# A helical minibinder for a Rhodospirillales SET domain methyltransferase

A phenylalanine on a surface loop is the landmark of this site on a SET domain-containing protein-lysine N-methyltransferase from Rhodospirillales. Beside it lies a largely hydrophobic surface edged with charged residues, and another phenylalanine near the target's C-terminus marks the far end.

Target sequence: MFRLAQVAGKGRGLLATQAIPVGTLIERAPAVRLASAEREVIDRTALFPYTFADPETFGSGSHGCLIVFGQLTFCNHSESPNAVIRWTEDEAGLWALLESVSAIANGEEITLFYTNISEYLSTDLFI

The binder has 85 residues and meets the site with two helices and the loop between them.

Starting sequence: SREGLEKRAAELRARMRGLKAQNEKLEADFREYAEKFMIEYGASREQQKEFRRKLAQVMKRYDELLAQNDAAKKELQEVEALLAQ

Computed backbone of the complex, before any changes:
Amino acid sequence: MFRLAQVAGKGRGLLATQAIPVGTLIERAPAVRLASAEREVIDRTALFPYTFADPETFGSGSHGCLIVFGQLTFCNHSESPNAVIRWTEDEAGLWALLESVSAIANGEEITLFYTNISEYLSTDLFI
Amino acid sequence: SREGLEKRAAELRARMRGLKAQNEKLEADFREYAEKFMIEYGASREQQKEFRRKLAQVMKRYDELLAQNDAAKKELQEVEALLAQ
């Protein structure tokens, strides 16, 4: 019901390939929790834009992040998103559930609201 | 001598440029590697463990490059201070 595509001015993003009603599970993908020390290296790499805030540790002075092994990682930010990620954990591990929060038209971009991770963008230490 | 200090400064700047390029390649290679997992959907627990091992290797290499850059930068600052006298 979605595809990875180029989105003008935004790089890669997810586009709906059909109409998606509200409350639809769009993707269920495995995820891994990274500790704060691991996050520090990720924040200084090209993967920083692909990390998610860990709801269990976000807001602490030293917090980790989540990596999702799924195409929902490429969803772009919107101030008026049409989707959200829910997190669940079972015996097989941590899961990211991409769910629509409004109707999404065929060809419309699937978007999320990014939490405030920009404060950890590093200064280039190789100057 | 002044000529010796200028040569050393140039050597240190060249070393720092090389370390920056090595870090840029490290980041690009790791990004390419990691994106395969994100696109290939459904990475198994064993593949997730492999990703974590690879991340640890990248972290170690990054720290090594940064330490070398910091040492070169510190020496460059000392050389430049002497040249300013």

All structures and shifts in binding described here come from computation, not experiment. Each variant is built on and compared with the reference, the best design so far, and mutations always refer to the binder.

## 1. Phe37Asp

Phe37Asp leaves predicted affinity about where it was. Binder position 37, late in helix 1, lies against the landmark, target Phe69, with either side chain. An aromatic ring therefore seems dispensable here. The starting design remains the reference.

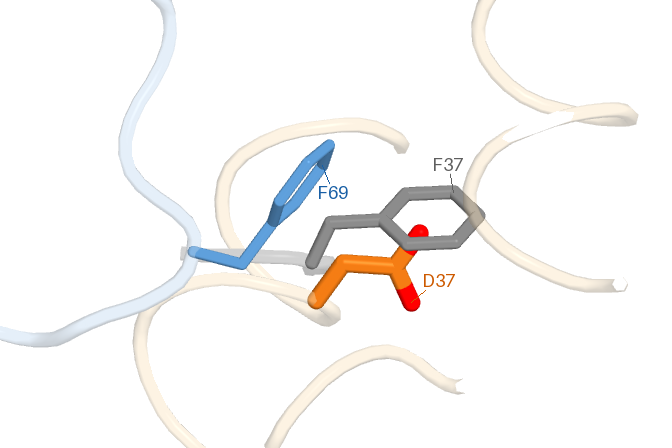
Phe37Asp beside target Phe69, with the old side chain in gray, the new one in orange and the target in blue. These views use one predicted model apiece and draw its polar contacts as dashes; the text counts only contacts that most of the models share.

## 2. Asn23Val/Tyr41Gly

With Asn23Val/Tyr41Gly, predicted affinity rises sharply. In helix 1, valine rests on target Phe126 as asparagine did. In the binder's loop, Tyr41 gives up a hydrogen bond to the backbone of target Arg28, and the glycine only grazes target Phe69 and Gly70. Its neighbour, binder Gly42, gains a backbone-to-backbone hydrogen bond with target Phe69.

Glycine may let the loop settle closer, and valine may suit an aromatic partner better, but their effects are not separated. Both mutations carry forward.

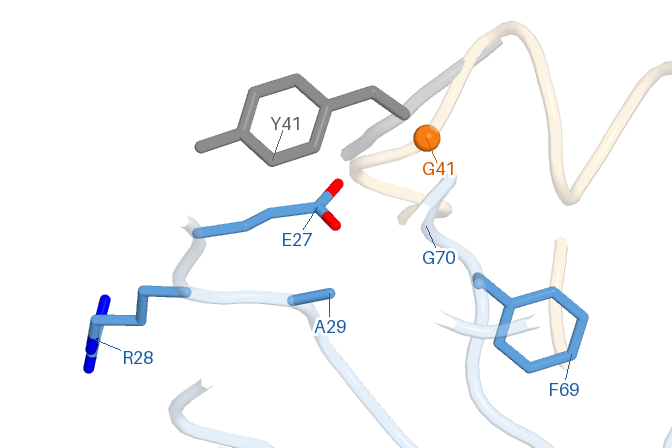
Tyr41Gly with target Arg28, Phe69, Gly70 and nearby residues.

## 3. Leu19Phe/Met59Glu

Leu19Phe/Met59Glu makes no appreciable difference to predicted affinity. In helix 1, phenylalanine lies against target Phe126, which leucine hardly reached. In helix 2, glutamate keeps methionine's contact with target Val41. Both mutations may be neutral, or better packing may be offset by placing an acid near target Glu38. Neither is kept.

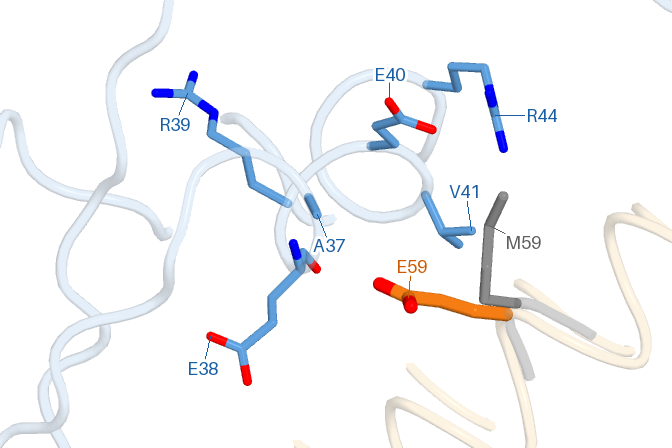
Met59Glu beside target Glu38, Val41 and their neighbours.

## 4. Met38Ser

Predicted affinity falls steeply with Met38Ser. In the reference, this helix 1 methionine nestles among target Tyr50, Thr73 and Phe74, while its backbone hydrogen-bonds to that of target Gln71. The variant cannot be placed reliably on the target, so its contacts are unknown. Serine is probably too short and polar to fill the pocket, and Met38 stays.

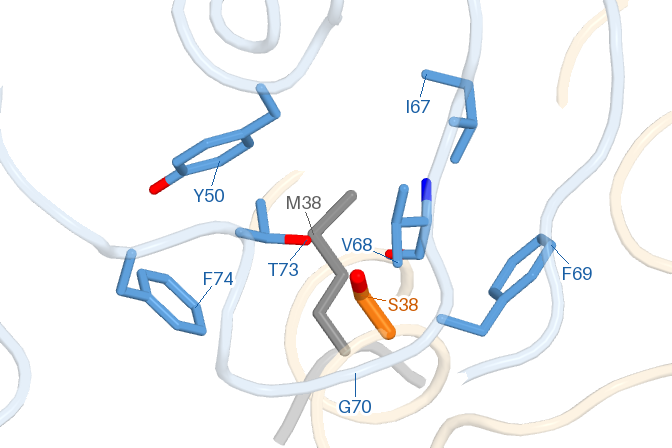
Met38Ser, overlaid on the reference pose, among target Tyr50, Thr73 and Phe74.

## 5. Met38Gln/Ile39Ser

Met38Gln/Ile39Ser brings a large fall in predicted affinity, and no trustworthy pose emerges. Besides the methionine, it removes binder Ile39, which touches target Leu4 and Phe74 in the reference. Glutamine is close to methionine in length, so the likely problem is the loss of hydrophobic character, though the cost cannot be divided between the two positions. The reference is unchanged.

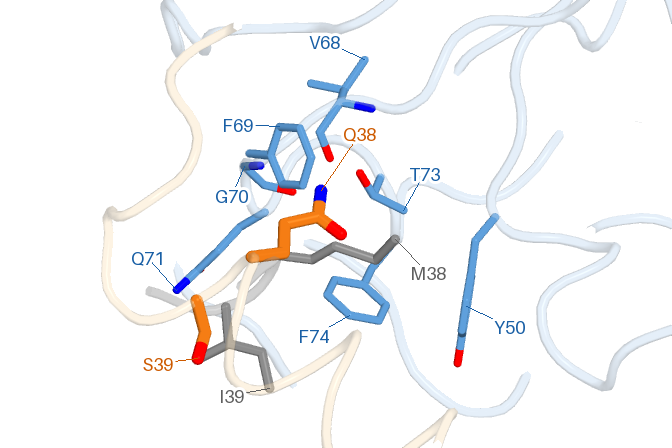
Met38Gln/Ile39Ser, overlaid on the reference pose, with target Tyr50, Gln71, Thr73 and Phe74.

## 6. Phe37Leu/Gly42Asn

Predicted affinity rises with Phe37Leu/Gly42Asn. Leucine takes over the contact with target Phe69, and asparagine preserves the loop's backbone hydrogen bond to the same residue. In helix 2, binder Phe51 now reaches target Val32. The mutated positions keep their partners, so a subtle reseating is plausible, but neither mutation can be credited alone. Both join the reference.

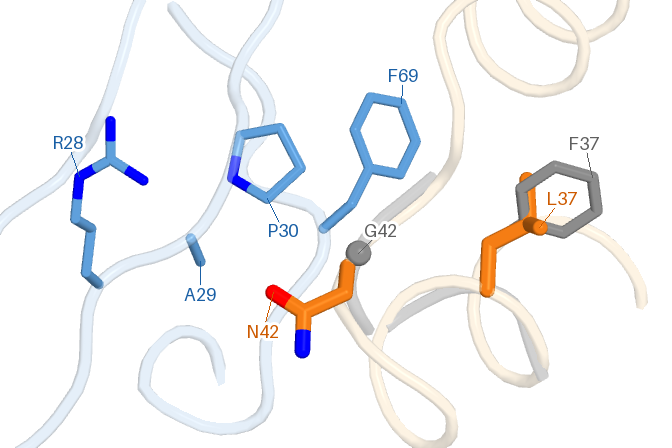
Phe37Leu/Gly42Asn with target Arg28, Ala29, Pro30 and Phe69.

## 7. Val23Asn/Asn69Gln

Val23Asn/Asn69Gln holds predicted affinity roughly level. Previously both positions touched target Phe126, and binder Asn69 in helix 2 hydrogen-bonded to the backbone of target Leu125. Neither new residue makes a lasting contact. Binder Lys20 and Tyr62 also leave Phe126, and Lys20 loses its salt bridge to target Asp124, while binder Met38 and Met59 gain contacts.

The target's C-terminal tail may thus contribute little, which hints that Tyr41Gly matters more than Asn23Val in variant 2. The reference stands.

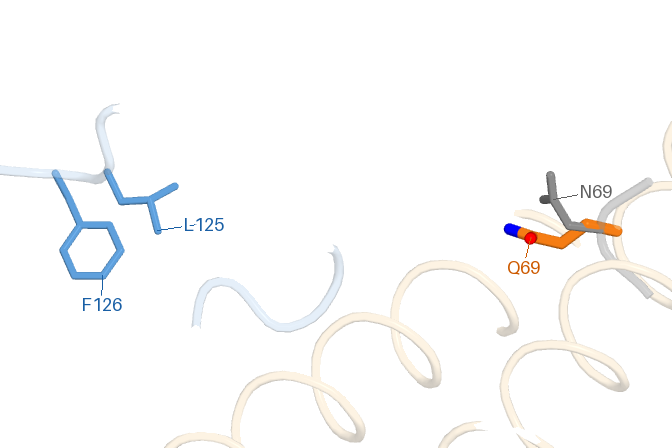
Asn69Gln beside target Leu125 and Phe126.

## 8. Gln48Val

With Gln48Val, predicted affinity falls. Both side chains at this helix 2 position lie against target Val32 and Phe69, so the contacts do not explain the loss. Valine is shorter, and its branching close to the backbone may sit less comfortably in a helix. Glutamine is retained.

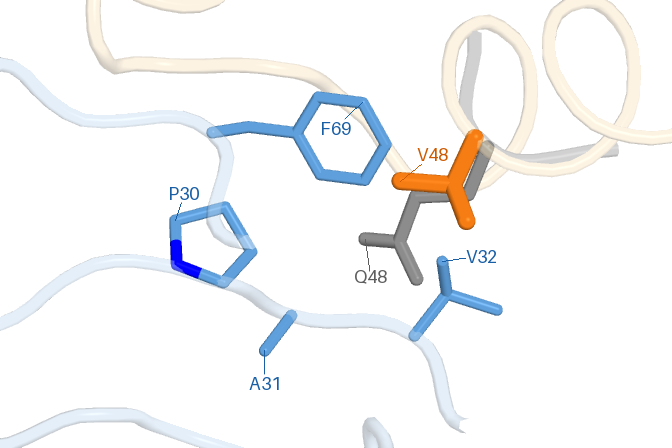
Gln48Val with target Pro30, Ala31, Val32 and Phe69.

## 9. Glu35Asp

Predicted affinity is essentially unchanged by Glu35Asp. The shorter acid in helix 1 keeps the salt bridge to target Arg12, along with the hydrogen bond and packing against target Tyr50. Nearby contacts shuffle, but charge appears to matter more than reach at this position. The reference keeps Glu35.

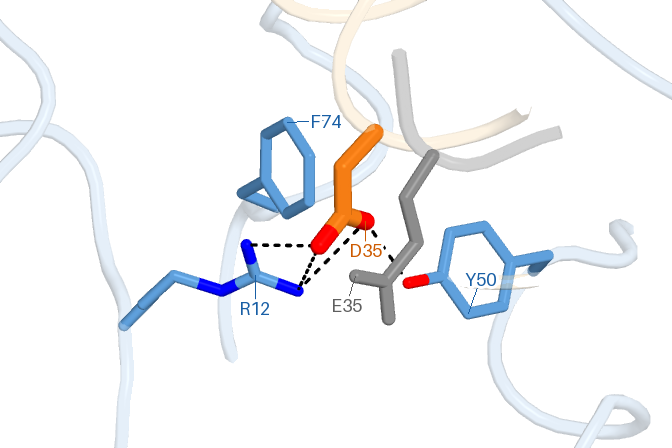
Glu35Asp with target Arg12, Tyr50 and Phe74.

## 10. Arg31Phe/Met59Ile

Arg31Phe/Met59Ile has about the same predicted affinity as the reference. Binder Arg31, in helix 1, touches target Ala46, Leu47 and Tyr50 and hydrogen-bonds to the tyrosine, but it places a positive charge near target Arg12. Phenylalanine removes that charge and still meets Leu47 and Tyr50, although binder positions 31 and 35 both lose their hydrogen bonds to Tyr50. Isoleucine covers target Glu38 and Val41 as methionine did. Gains and losses may cancel, and neither mutation is adopted.

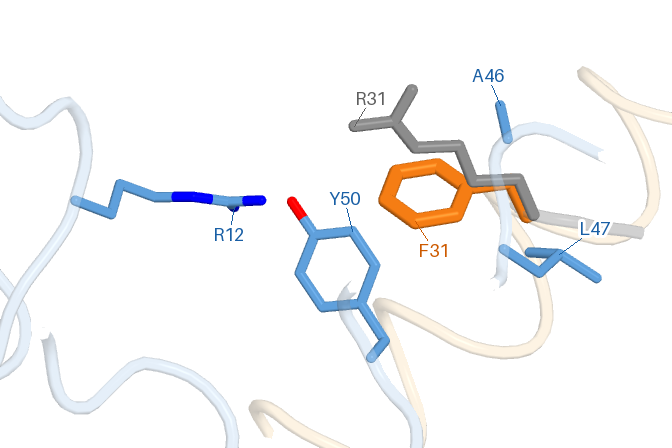
Arg31Phe with target Arg12, Ala46, Leu47 and Tyr50.

## 11. Ala43Leu/Met59Leu

Ala43Leu/Met59Leu causes predicted affinity to fall. In the binder's loop, Leu43 touches target Phe69 as alanine did, while Leu59 keeps methionine's partners and adds target Ile42. In helix 1, binder Arg31 and Ala34 lose contact with target Leu47. Extra bulk in the loop may shift the binder, though either leucine could be responsible. Both are dropped.

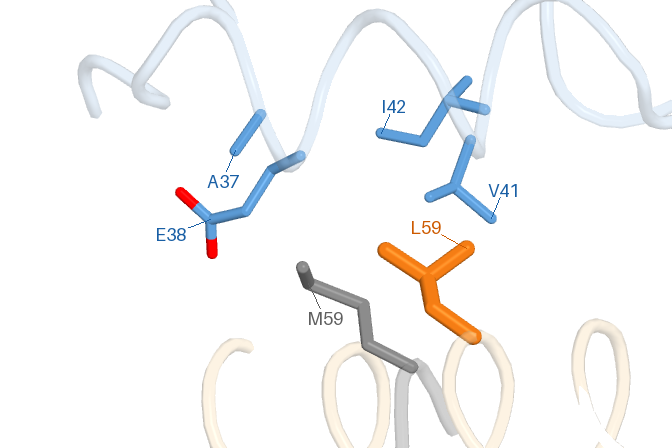
Met59Leu with target Ala37, Glu38, Val41 and Ile42.

## 12. Asn42Tyr/Arg52Glu

For Asn42Tyr/Arg52Glu, predicted affinity falls. Tyrosine preserves the loop's backbone hydrogen bond with target Phe69. In helix 2, however, replacing Arg52 removes a salt bridge to target Glu38 and a hydrogen bond to the backbone of target Arg33, leaving a glutamate that just brushes target Val32. The charge reversal is the likelier cause, although it is not tested alone. The reference is retained.

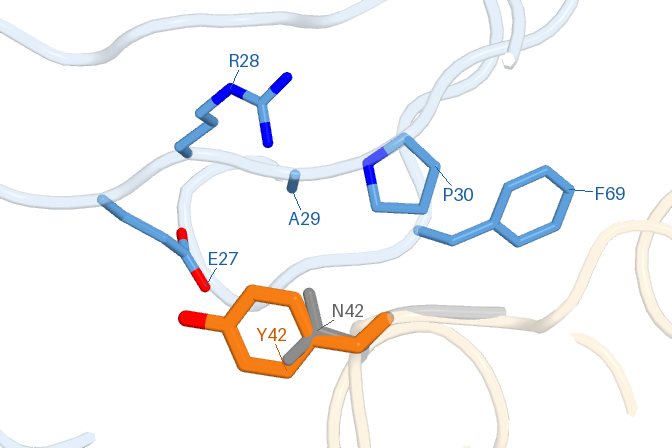
Asn42Tyr with target Arg28, Pro30, Phe69 and nearby residues.

## 13. Ala43Ile/Phe51Val

Predicted affinity falls with Ala43Ile/Phe51Val. The ring of binder Phe51 spans target Val32, Ile67 and Phe69, whereas valine reaches only Phe69. Binder position 43 stays against Phe69, but binder Gln48 loses touch with it. Reduced hydrophobic coverage is one plausible reason, and crowding at position 43 is another, since variant 11 enlarges it too. Neither mutation carries forward.

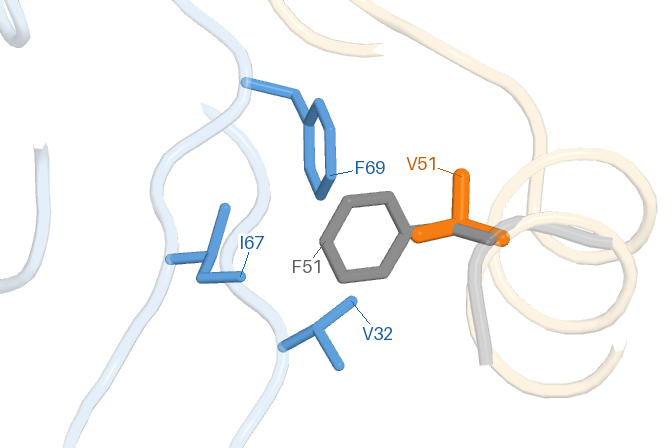
Phe51Val with target Val32, Ile67 and Phe69.

## 14. Phe30Trp/Met38Lys

Phe30Trp/Met38Lys produces a steep fall in predicted affinity, with no dependable model of the complex. In the reference, binder Phe30 in helix 1 rests on target Leu47, and Met38 occupies the pocket by target Tyr50 and Phe74. Burying a lysine charge there would probably be costly, in line with the other polar replacements, though the larger tryptophan may contribute. The variant is set aside.

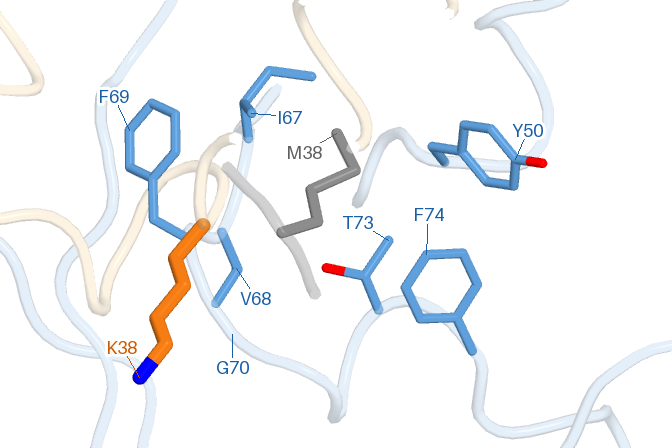
Met38Lys, overlaid on the reference pose, among target Tyr50, Ile67, Thr73 and Phe74.

## 15. Glu35Arg

With Glu35Arg, predicted affinity falls sharply. Arginine still touches and hydrogen-bonds to target Tyr50, but the salt bridge with target Arg12 gives way to neighbouring positive charges. Binder Arg31 also loses packing, and binder Lys20 its salt bridge. Since aspartate is tolerated here, charge is the most likely explanation. Glu35 stays.

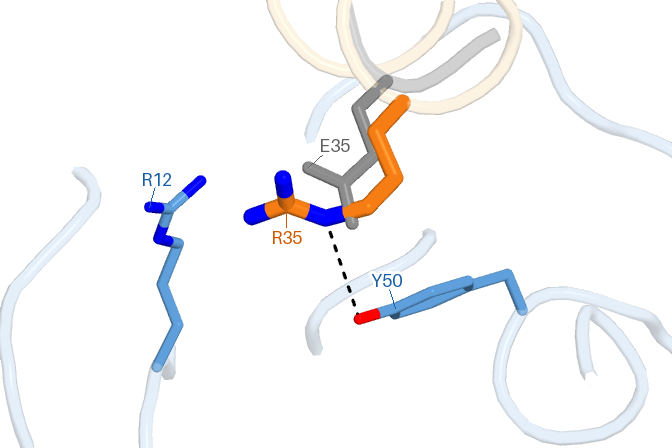
Glu35Arg with target Arg12 and Tyr50.

## 16. Arg31Ala

Arg31Ala gives a rise in predicted affinity. Alanine keeps only the contact with target Leu47 and removes the positive charge near target Arg12. Binder Glu35 parts from target Tyr50 but holds its salt bridge, while binder Phe30 gains contact with target Ile42, and binder Met38 with target Leu47.

Relief of repulsion is probably only part of the reason, because phenylalanine also removes the charge in variant 10, alongside Met59Ile, without a net gain. A small side chain may additionally let helix 1 settle. This variant becomes the reference.

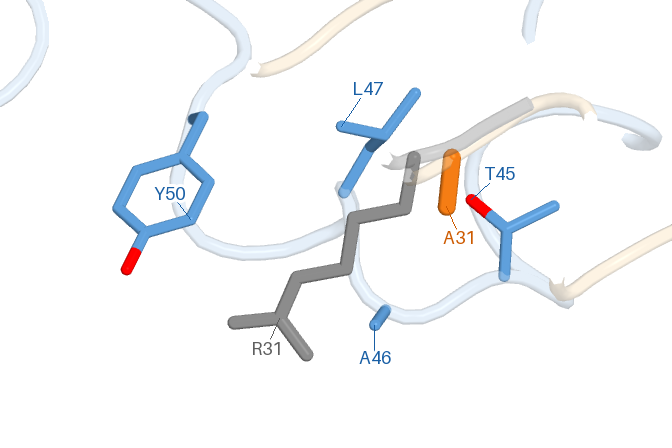
Arg31Ala with target Thr45, Ala46, Leu47 and Tyr50.

## The final design

The best design is variant 16, which carries Asn23Val/Arg31Ala/Phe37Leu/Tyr41Gly/Gly42Asn. Its predicted affinity is far above that of the start, and its interface is modelled with confidence.

Final sequence: SREGLEKRAAELRARMRGLKAQVEKLEADFAEYAEKLMIEGNASREQQKEFRRKLAQVMKRYDELLAQNDAAKKELQEVEALLAQ

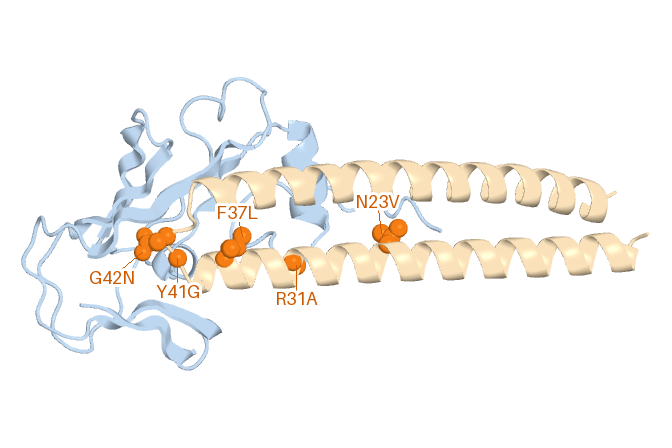
The final complex, with the target in pale blue, the binder in pale orange and the side chains that differ from the start as orange spheres.

## What this target wants from a binder

The predictions most clearly favor methionine at binder position 38, in the pocket formed by target Tyr50, Thr73 and Phe74, and an acid at 35, facing target Arg12. Every variant with a polar residue at 38 or a positive one at 35 loses heavily. Nearby, position 31 does best small and uncharged.

Around target Phe69, they favor a loop that bonds through its backbone, with the combination of binder Leu37, Gly41 and Asn42, and glutamine over valine at 48. Paired mutations suggest, less firmly, keeping a small residue at 43, an aromatic ring at 51 and arginine at 52 opposite target Glu38. Binder position 59 and the contacts around target Phe126 appear more forgiving, so the modelled interface depends mainly on the end of helix 1, the loop and the start of helix 2.